# Swapping side chains on a nanobody against a cyclophilin-like protein

The target is a cyclophilin-like domain-containing protein from an unclassified Actinobaculum: MRQIKIVVNGEELSATLADNSSAQALAELLADGPITVEMEDYSGFEKVGDLGVTLPRNDTQISTEPGDLILYQGSNFVIYYGTNSWSLTRLGTIDDVSTQELQRILGTGAVTVELSLAQG

The starting binder is a 114-residue nanobody: QVQLVESGGGLVQAEGSLRLSCLVSGDIFSTALVGWYRQAPGKQREFVARITRTGNTNYADSVRGRFTISKDNSKKTLYLQMGSLQPEDTAVYYCRLLYIETYWGQGTQVTVSS

Co-folded model of the target and the binder:
């Protein structure tokens, strides 16, 4: 399983990518360097931002958990800190973080998130 | 049908400059991620530079500070300004467009003589 690094509010999070073509496309993109995503809260349970690229979709009916990484409609990068049930593309899951710690790290309001491949 | 056509390659002496262009046919240029890759003889194709839909750029460490990527959405054209060229920059340079799928140009040769 490939891993990525997420930097937000000066904190570093590790995430494990899902095994699908959407997550693979993200990994291949990040192999060429990091991506910065400007994100904001949506509906009280997720951060959403424009990834700046359109990737393949693998939408299925899923129930999210805090820490889930989602590709919404091919170009929106989503970090869940709550739960939702919808037709979504799973990109991966943040490793080894509690819901409370994730919410603290993400904070309220807009954030700038940097995505990069974890050093192998 | 998306087509990418590179131009601007050629022979140049070390420390020289070239500007590459990539003309893209199709409506997806302004919404796609676009970039430049290169392949030297006997080597794997490598990343050079890219620019996202939102204008964010990234460069390979080997070209940072020497090359500048830009684009003009109205002309559907991607550019690579290459300065301080070295023999190690000799390669076929490919334009790449990513919108769901990847599209490649056929490449333009850049040769830097010592």
């Amino acid at each position: 399983m490939r891993q990525i690094k997420i930097v937000v509010n000066g904190e570093e999070l590790s995430a494990t990518l899902a095994d699908n073509s959407s997550a693979q496309a993200l990994a291949e993109l990040l192999a060429d360097g990091p991506i910065t995503v400007e994100m904001e809260d949506y509906s009280g349970f997720e951060k959403v931002g424009d990834l700046g690229v359109t990737l393949p979709r693998n939408d299925t009916q899923i129930s999210t958990e805090p820490g889930d990484l989602i590709l919404y409609q091919g170009s929106n990068f989503v970090i869940y800190y709550g739960t939702n049930s919808w037709s979504l593309t799973r990109l991966g899951t943040i490793d080894d973080v509690s819901t409370q710690e994730l919410q603290r790290i993400l904070g309220t309001g807009a954030v700038t998130v940097e995505l990069s491949l974890a050093q192998g | 049908q998306v087509q990418l056509v590179e131009s601007g390659g050629g022979l140049v002496q070390a420390e020289g400059s070239l500007r590459l262009s990539c003309l893209v046919s199709g409506d997806i240029f302004s919404t796609a991620l676009v970039g430049w890759y290169r392949q030297a003889p006997g080597k794997q194709r490598e990343f050079v530079a890219r620019i996202t839909r939102t204008g964010n750029t990234n460069y390979a460490d080997s070209v940072r500070g020497r090359f500048t990527i830009s684009k003009d959405n109205s002309k559907k054209t991607l550019y690579l300004q290459m300065g301080s060229l070295q023999p190690e920059d000799t390669a076929v340079y490919y334009c790449r467009l990513l919108y769901i799928e990847t599209y490649w140009g056929q490449g333009t040769q850049v040769t830097v003589s010592s």

The site has two main stretches. Target Leu29 to Pro34 offers a hydrophobic side chain, acidic Asp32 and exposed backbone, while target Asp50 to Thr54 runs from a strand into a loop touched by all three of the nanobody's binding loops, or CDRs. Numbering is sequential along each chain, without an antibody scheme.

Every structure here, and every gain, loss or tie, is computed rather than measured. Each candidate is made from the best design so far, called the parent.

## Asn56 to Gly and Tyr99 to Asp

Problem: Do these swaps reduce the binder's predicted affinity?

Solution: Yes, sharply. In the parent, CDR2's Asn56 grazes target Thr36 and CDR3's Tyr99 rests against target Thr54. The candidate cannot be placed reliably on the target, and neither swap can be blamed alone.

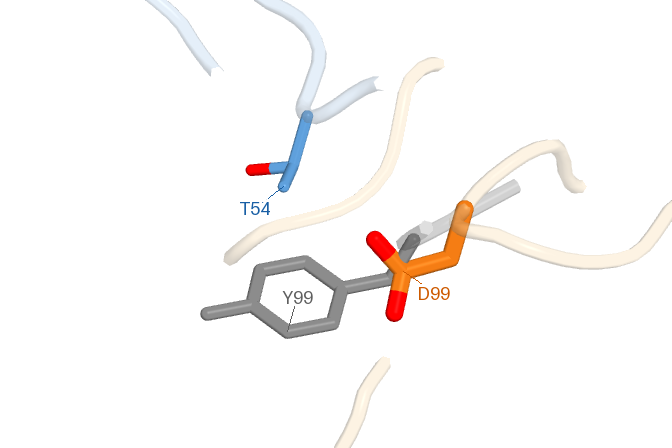
Tyr99 to Asp beside target Thr54, with the old side chain gray, the new one orange and the target blue. Throughout, dashed lines are the polar contacts of just the one model drawn; the description keeps to bonds found in a majority of the models.

## Arg50 to Asn and Leu98 to Ile

Problem: Would this pair make modelled binding worse or better?

Solution: Far worse, with no dependable bound structure. The parent's Arg50 hydrogen-bonds to the backbone of target Leu29, Gly33 and Pro34, and its Leu98 touches target Val53. Asparagine may be too short to span that backbone.

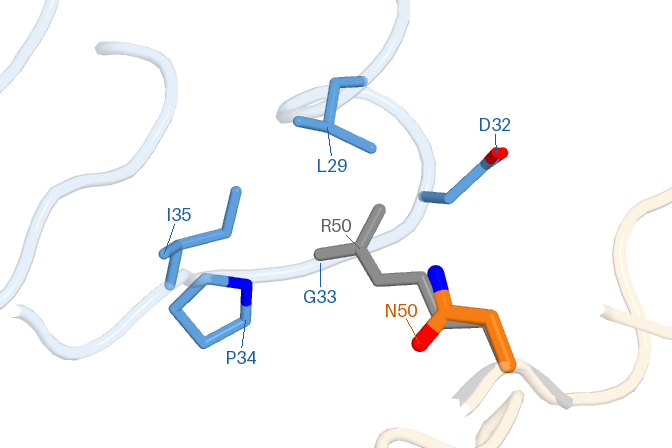
Arg50 to Asn, overlaid on the parent's pose, near target Leu29, Gly33 and Pro34.

## Asn56 to Gln

Problem: Where does Asn56 to Gln land relative to the parent?

Solution: Far above it in the predictions, making this the new parent. Asparagine only brushes target Thr36, whereas glutamine, one methylene longer, lies against it and hydrogen-bonds to its backbone. The gain may reflect that reach, the removal of an ill-suited asparagine, or both.

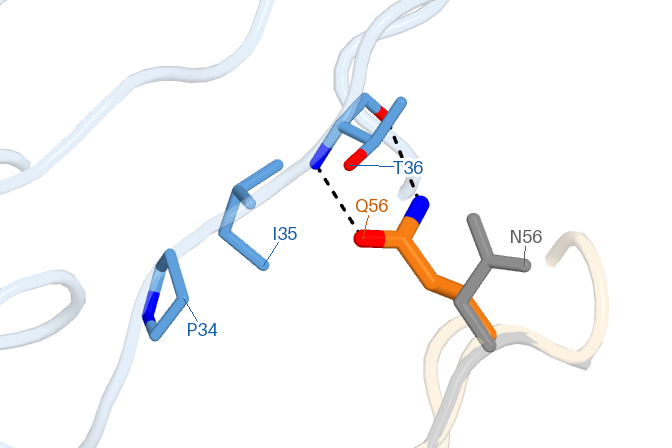
Asn56 to Gln beside target Pro34, Ile35 and Thr36.

## Asn58 to Asp and Ile100 to Leu

Problem: Suppose both swaps are introduced. What happens to binding?

Solution: It is predicted to weaken greatly, and no reliable pose emerges. The parent's Asn58 hydrogen-bonds to target Pro34's backbone, and its Ile100 holds target Thr54. Aspartate cannot donate a hydrogen bond to that proline's carbonyl, a plausible cost, though leucine may contribute.

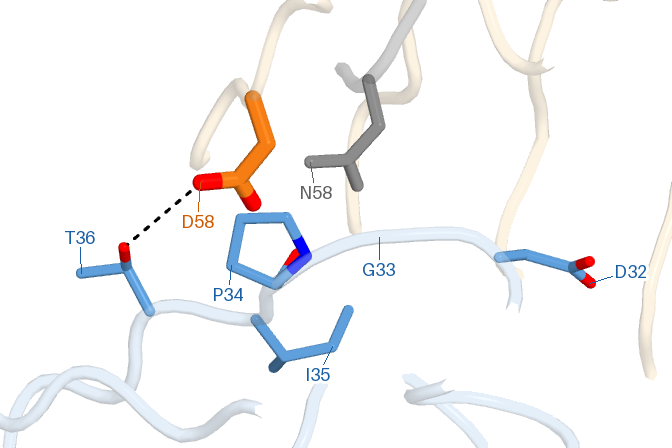
Asn58 to Asp near target Asp32 through Thr36.

## Gln56 to Asn and Ile100 to Gly

Problem: Does this pair lower the computed affinity?

Solution: Yes, it does. Asn56 gives up the hydrogen bond to target Thr36. Gly100 keeps the backbone-to-backbone bond with target Thr54 but has no side chain to lay against it, and binder Arg53 also loses its bond to that threonine.

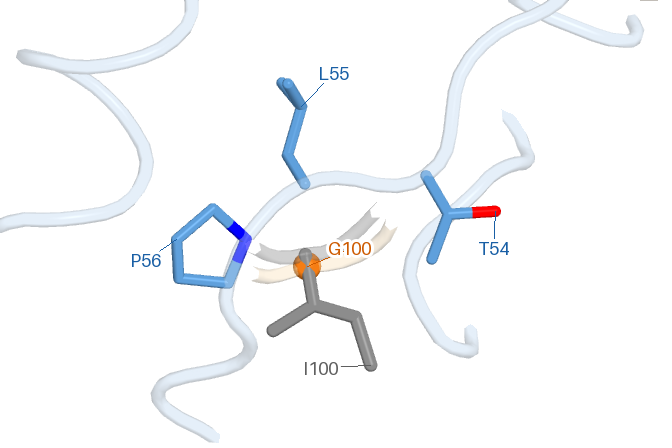
Ile100 to Gly beside target Thr54, Leu55 and Pro56.

## Ile100 to Val

Problem: Would Ile100 to Val make predicted binding worse or better?

Solution: Neither, so the parent stays. The backbone bond to target Thr54 survives, while side-chain contact shifts to target Pro56. A smaller branched residue seems adequate here.

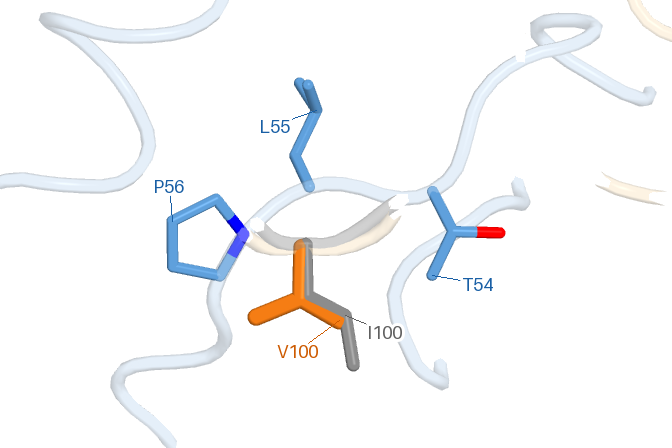
Ile100 to Val near target Thr54 and Pro56.

## Arg50 to Ser and Leu98 to Met

Problem: Where does this candidate rank against the parent?

Solution: Far below it in the predictions. Ser50 loses arginine's whole network with target Leu29, Gly33 and Pro34, and Met98 only skims target Val53, where leucine sits snugly. Shortening Arg50 again looks costly, but again position 98 changes too.

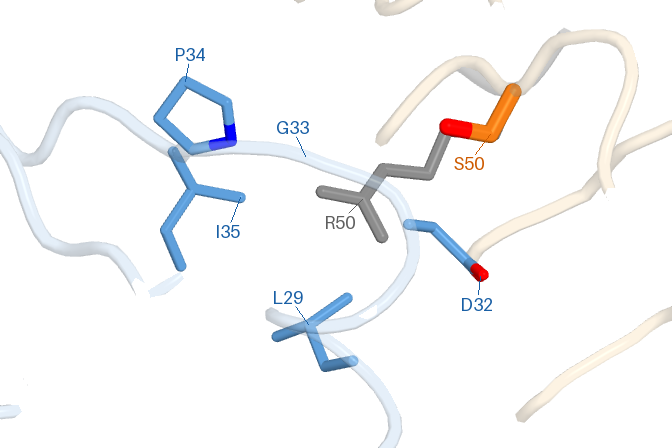
Arg50 to Ser near target Leu29 and Asp32 through Ile35.

## Thr31 to Ser and Gln56 to Ala

Problem: Suppose both side chains are trimmed this way. How does binding respond?

Solution: Little change is predicted, and the parent stays. Either residue at binder position 31 scarcely reaches target Thr54. Ala56 loses glutamine's hold on target Thr36, so the contacts don't explain the tie, which suggests that hydrogen bond is dispensable.

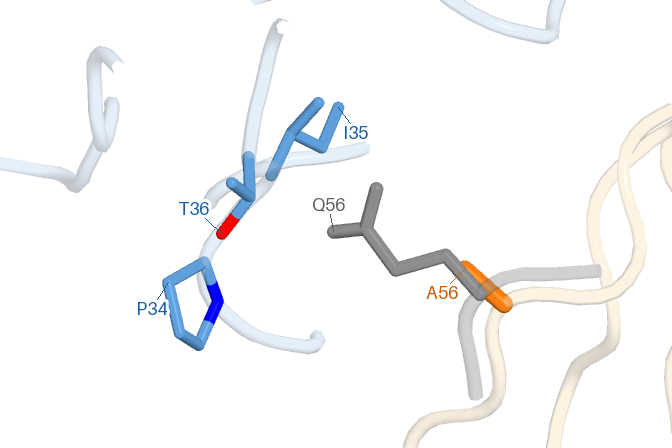
Gln56 to Ala beside target Pro34, Ile35 and Thr36.

## Arg53 to Lys

Problem: Does Arg53 to Lys reduce predicted affinity?

Solution: Yes, it reduces it. Lysine preserves the salt bridge to target Asp50 and the backbone bond to target Gly52, but drops the hydrogen bond to target Thr54. Arginine's broad guanidinium group apparently offers more than charge alone.

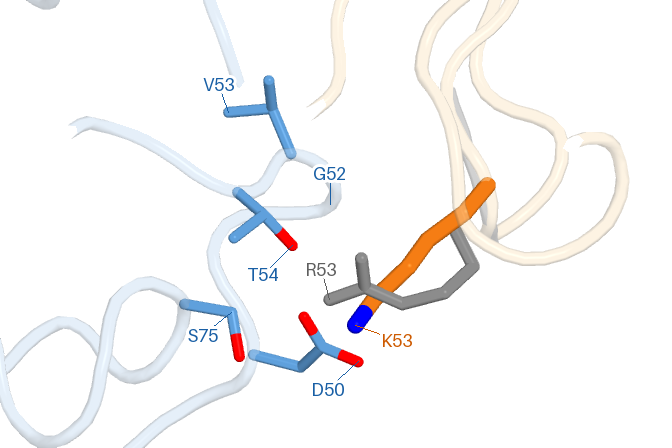
Arg53 to Lys near target Asp50, Gly52 and Thr54.

## Thr52 to Glu

Problem: Would Thr52 to Glu hurt or help modelled binding?

Solution: Neither, and it is not kept. Both residues lean on target Gly52. Changes elsewhere may cancel out: binder Gln56 gains a bond to target Pro34's backbone, for example, while binder Ile100 loses its packing against target Thr54.

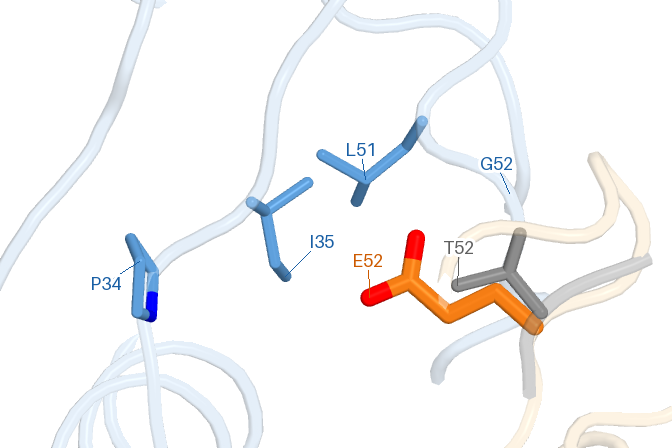
Thr52 to Glu near target Leu51 and Gly52.

## Thr52 to Ile and Asn58 to His

Problem: Where does this pair land relative to the parent?

Solution: Above it in the predictions, and both swaps carry forward. Ile52 extends threonine's contact with target Gly52 to Val53, a natural hydrophobic partner. His58 trades the hydrogen bond to target Pro34 for packing against Gly33 and Pro34. Either could supply the gain.

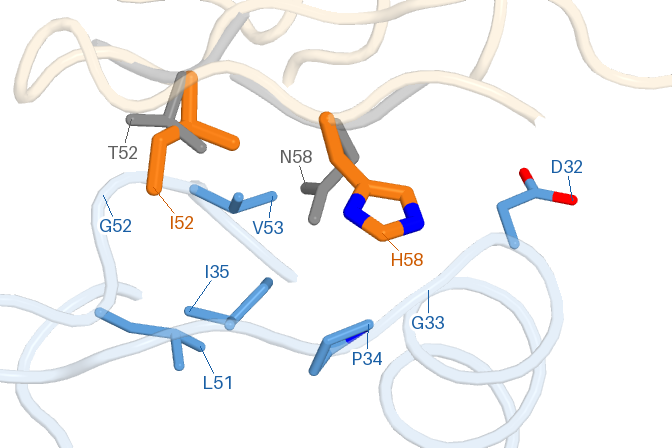
Thr52 to Ile and Asn58 to His near target Gly33, Pro34, Gly52 and Val53.

## His58 to Asn and Leu98 to Tyr

Problem: Suppose these swaps go in. What happens to binding?

Solution: It is expected to improve, and this becomes the parent. Asn58 recovers its bond to target Pro34's backbone as binder Arg50 loses its own. Tyr98 exchanges leucine's contact with target Val53 for Leu29 and Leu55. Its ring may bridge those leucines well, though its effect is not isolated.

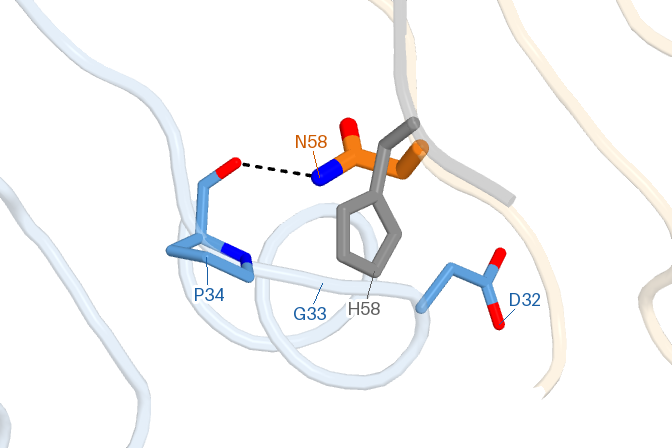
His58 to Asn beside target Asp32, Gly33 and Pro34.

## Gln56 to Ile and Ile100 to Tyr

Problem: Do these swaps cost the binder predicted affinity?

Solution: Yes, they do. Ile56 still touches target Thr36 but lacks glutamine's amide for bonding to the target backbone. Tyr100 keeps the backbone bond while its packing moves from target Pro56 to Thr54 and Leu55. The blame cannot be divided.

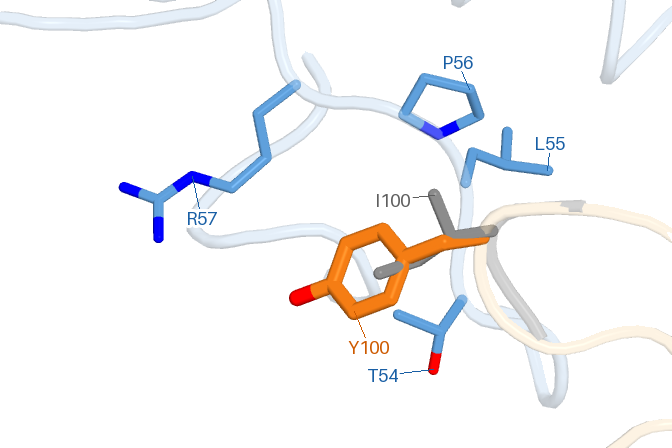
Ile100 to Tyr near target Thr54 through Arg57.

## Tyr99 to Leu

Problem: Would Tyr99 to Leu make computed binding worse or better?

Solution: Much worse. Leucine hardly reaches target Thr54, where tyrosine makes close contact, and neighbouring binder Ile100 loses its backbone bond to that residue. The flat ring probably helps hold CDR3 against the target loop.

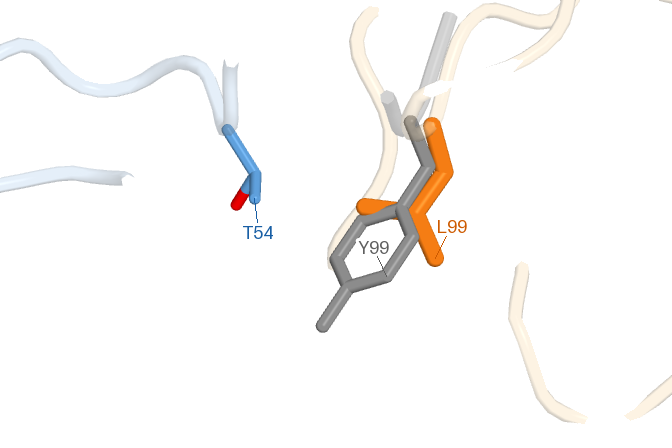
Tyr99 to Leu beside target Thr54.

## Gln56 to Asn and Arg96 to Gly

Problem: Where does this candidate fall relative to the parent?

Solution: Below it, by prediction. Asn56 loses the bonds to the backbone of target Pro34 and Thr36. Gly96 removes a salt bridge to target Asp32, and binder Tyr37 lets go of that aspartate too. Both swaps may contribute.

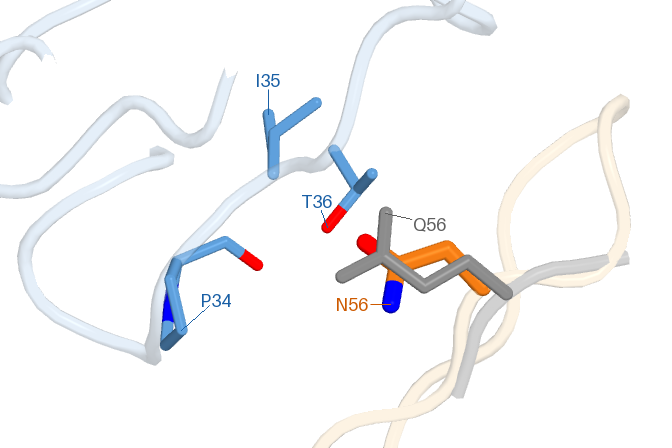
Gln56 to Asn beside target Pro34, Ile35 and Thr36.

## Arg53 to His and Tyr99 to His

Problem: Suppose both positions become histidine. What happens to binding?

Solution: Little change is predicted, so the parent stays. His53 replaces the salt bridge to target Asp50 with a hydrogen bond and packing, and adds a bond to target Gly52. His99 rests on target Thr54 as tyrosine does, supporting the idea that a ring matters there.

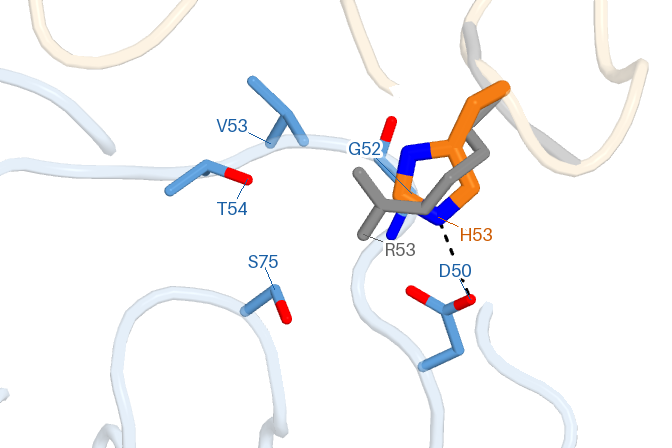
Arg53 to His near target Asp50, Gly52 and Thr54.

## Gln56 to Tyr and Asn58 to Val

Problem: Does this pair reduce modelled affinity?

Solution: No, it stays about level, and the parent is retained. Both positions give up bonds to the target backbone. In possible compensation, Tyr56 lies against target Thr36 and hydrogen-bonds to target Glu38, while Val58 touches target Pro34.

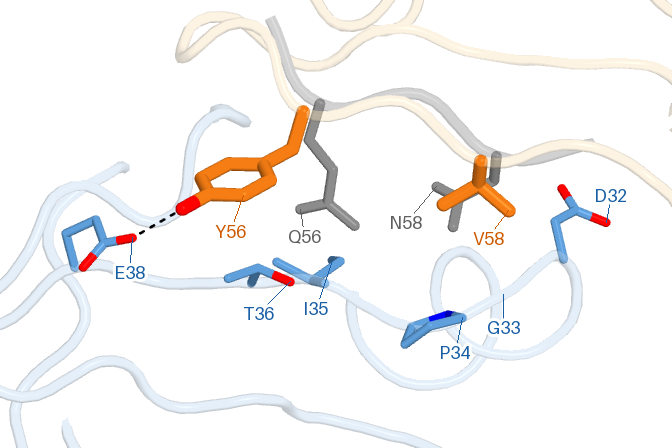
Gln56 to Tyr and Asn58 to Val near target Pro34, Thr36 and Glu38.

## Tyr98 to Phe and Ile100 to Met

Problem: Would these swaps make predicted binding worse or better?

Solution: Neither, leaving the parent in place. Phe98 meets target Leu29 and Leu55 just as tyrosine does, so the hydroxyl seems unnecessary. Met100 keeps isoleucine's contacts and adds target Leu55.

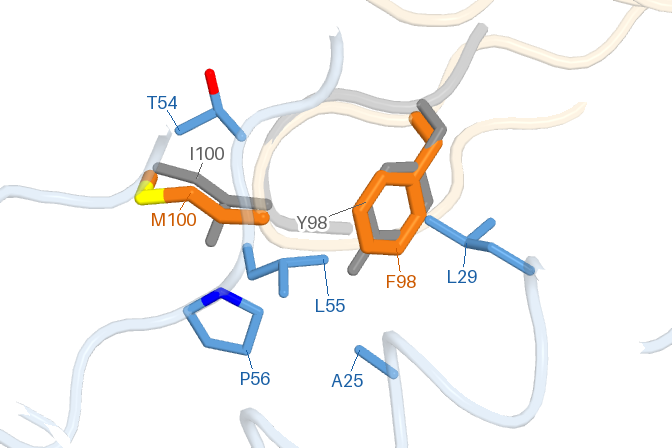
Tyr98 to Phe and Ile100 to Met near target Leu29, Leu55 and Pro56.

## Leu33 to Phe and Ile100 to Val

Problem: Where does this pair land against the parent?

Solution: Below it in the predictions. Phe33 still meets target Leu29 and Val53, and Val100 still holds target Thr54 and Pro56, so the contacts don't explain the drop. Valine's tie on an earlier parent points tentatively to phenylalanine's bulk.

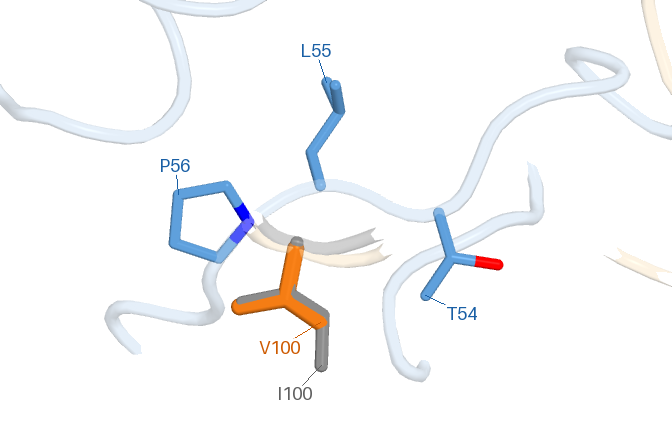
Ile100 to Val beside target Thr54, Leu55 and Pro56.

## What this target wants

The best design carries Thr52 to Ile, Asn56 to Gln and Leu98 to Tyr, and ranks far above the start with a confidently predicted interface: QVQLVESGGGLVQAEGSLRLSCLVSGDIFSTALVGWYRQAPGKQREFVARIIRTGQTNYADSVRGRFTISKDNSKKTLYLQMGSLQPEDTAVYYCRLYYIETYWGQGTQVTVSS

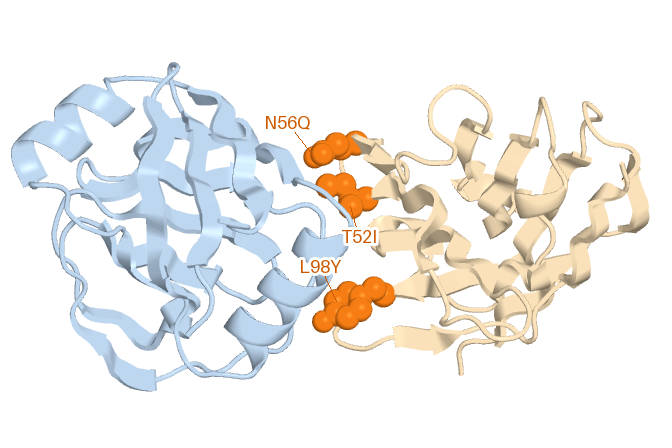
The final complex, with the target pale blue, the binder pale orange and the changed side chains as orange spheres.

The predictions favor a binder that hydrogen-bonds to exposed target backbone and covers the hydrophobic residues beside it. On one stretch, binder Arg50 and Asn58 supply donors, while binder Tyr37, Phe47 and Arg96 surround target Asp32. Glutamine is favored over asparagine at binder position 56, although alanine and tyrosine hold level in paired swaps.

Along the other stretch, the predictions favor binder Arg53, or perhaps histidine, facing target Asp50, a ring at 99 against target Thr54, and isoleucine, valine or methionine at 100 with its backbone bond intact. Binder Leu33, Ile52 and an aromatic residue at 98 together cover target Leu29, Val53 and Leu55.

The clearest swaps to avoid are Tyr99 to Leu and Arg53 to Lys. Paired swaps also caution, less conclusively, against shortening Arg50, removing Arg96, putting aspartate at 58 or 99, and enlarging Leu33.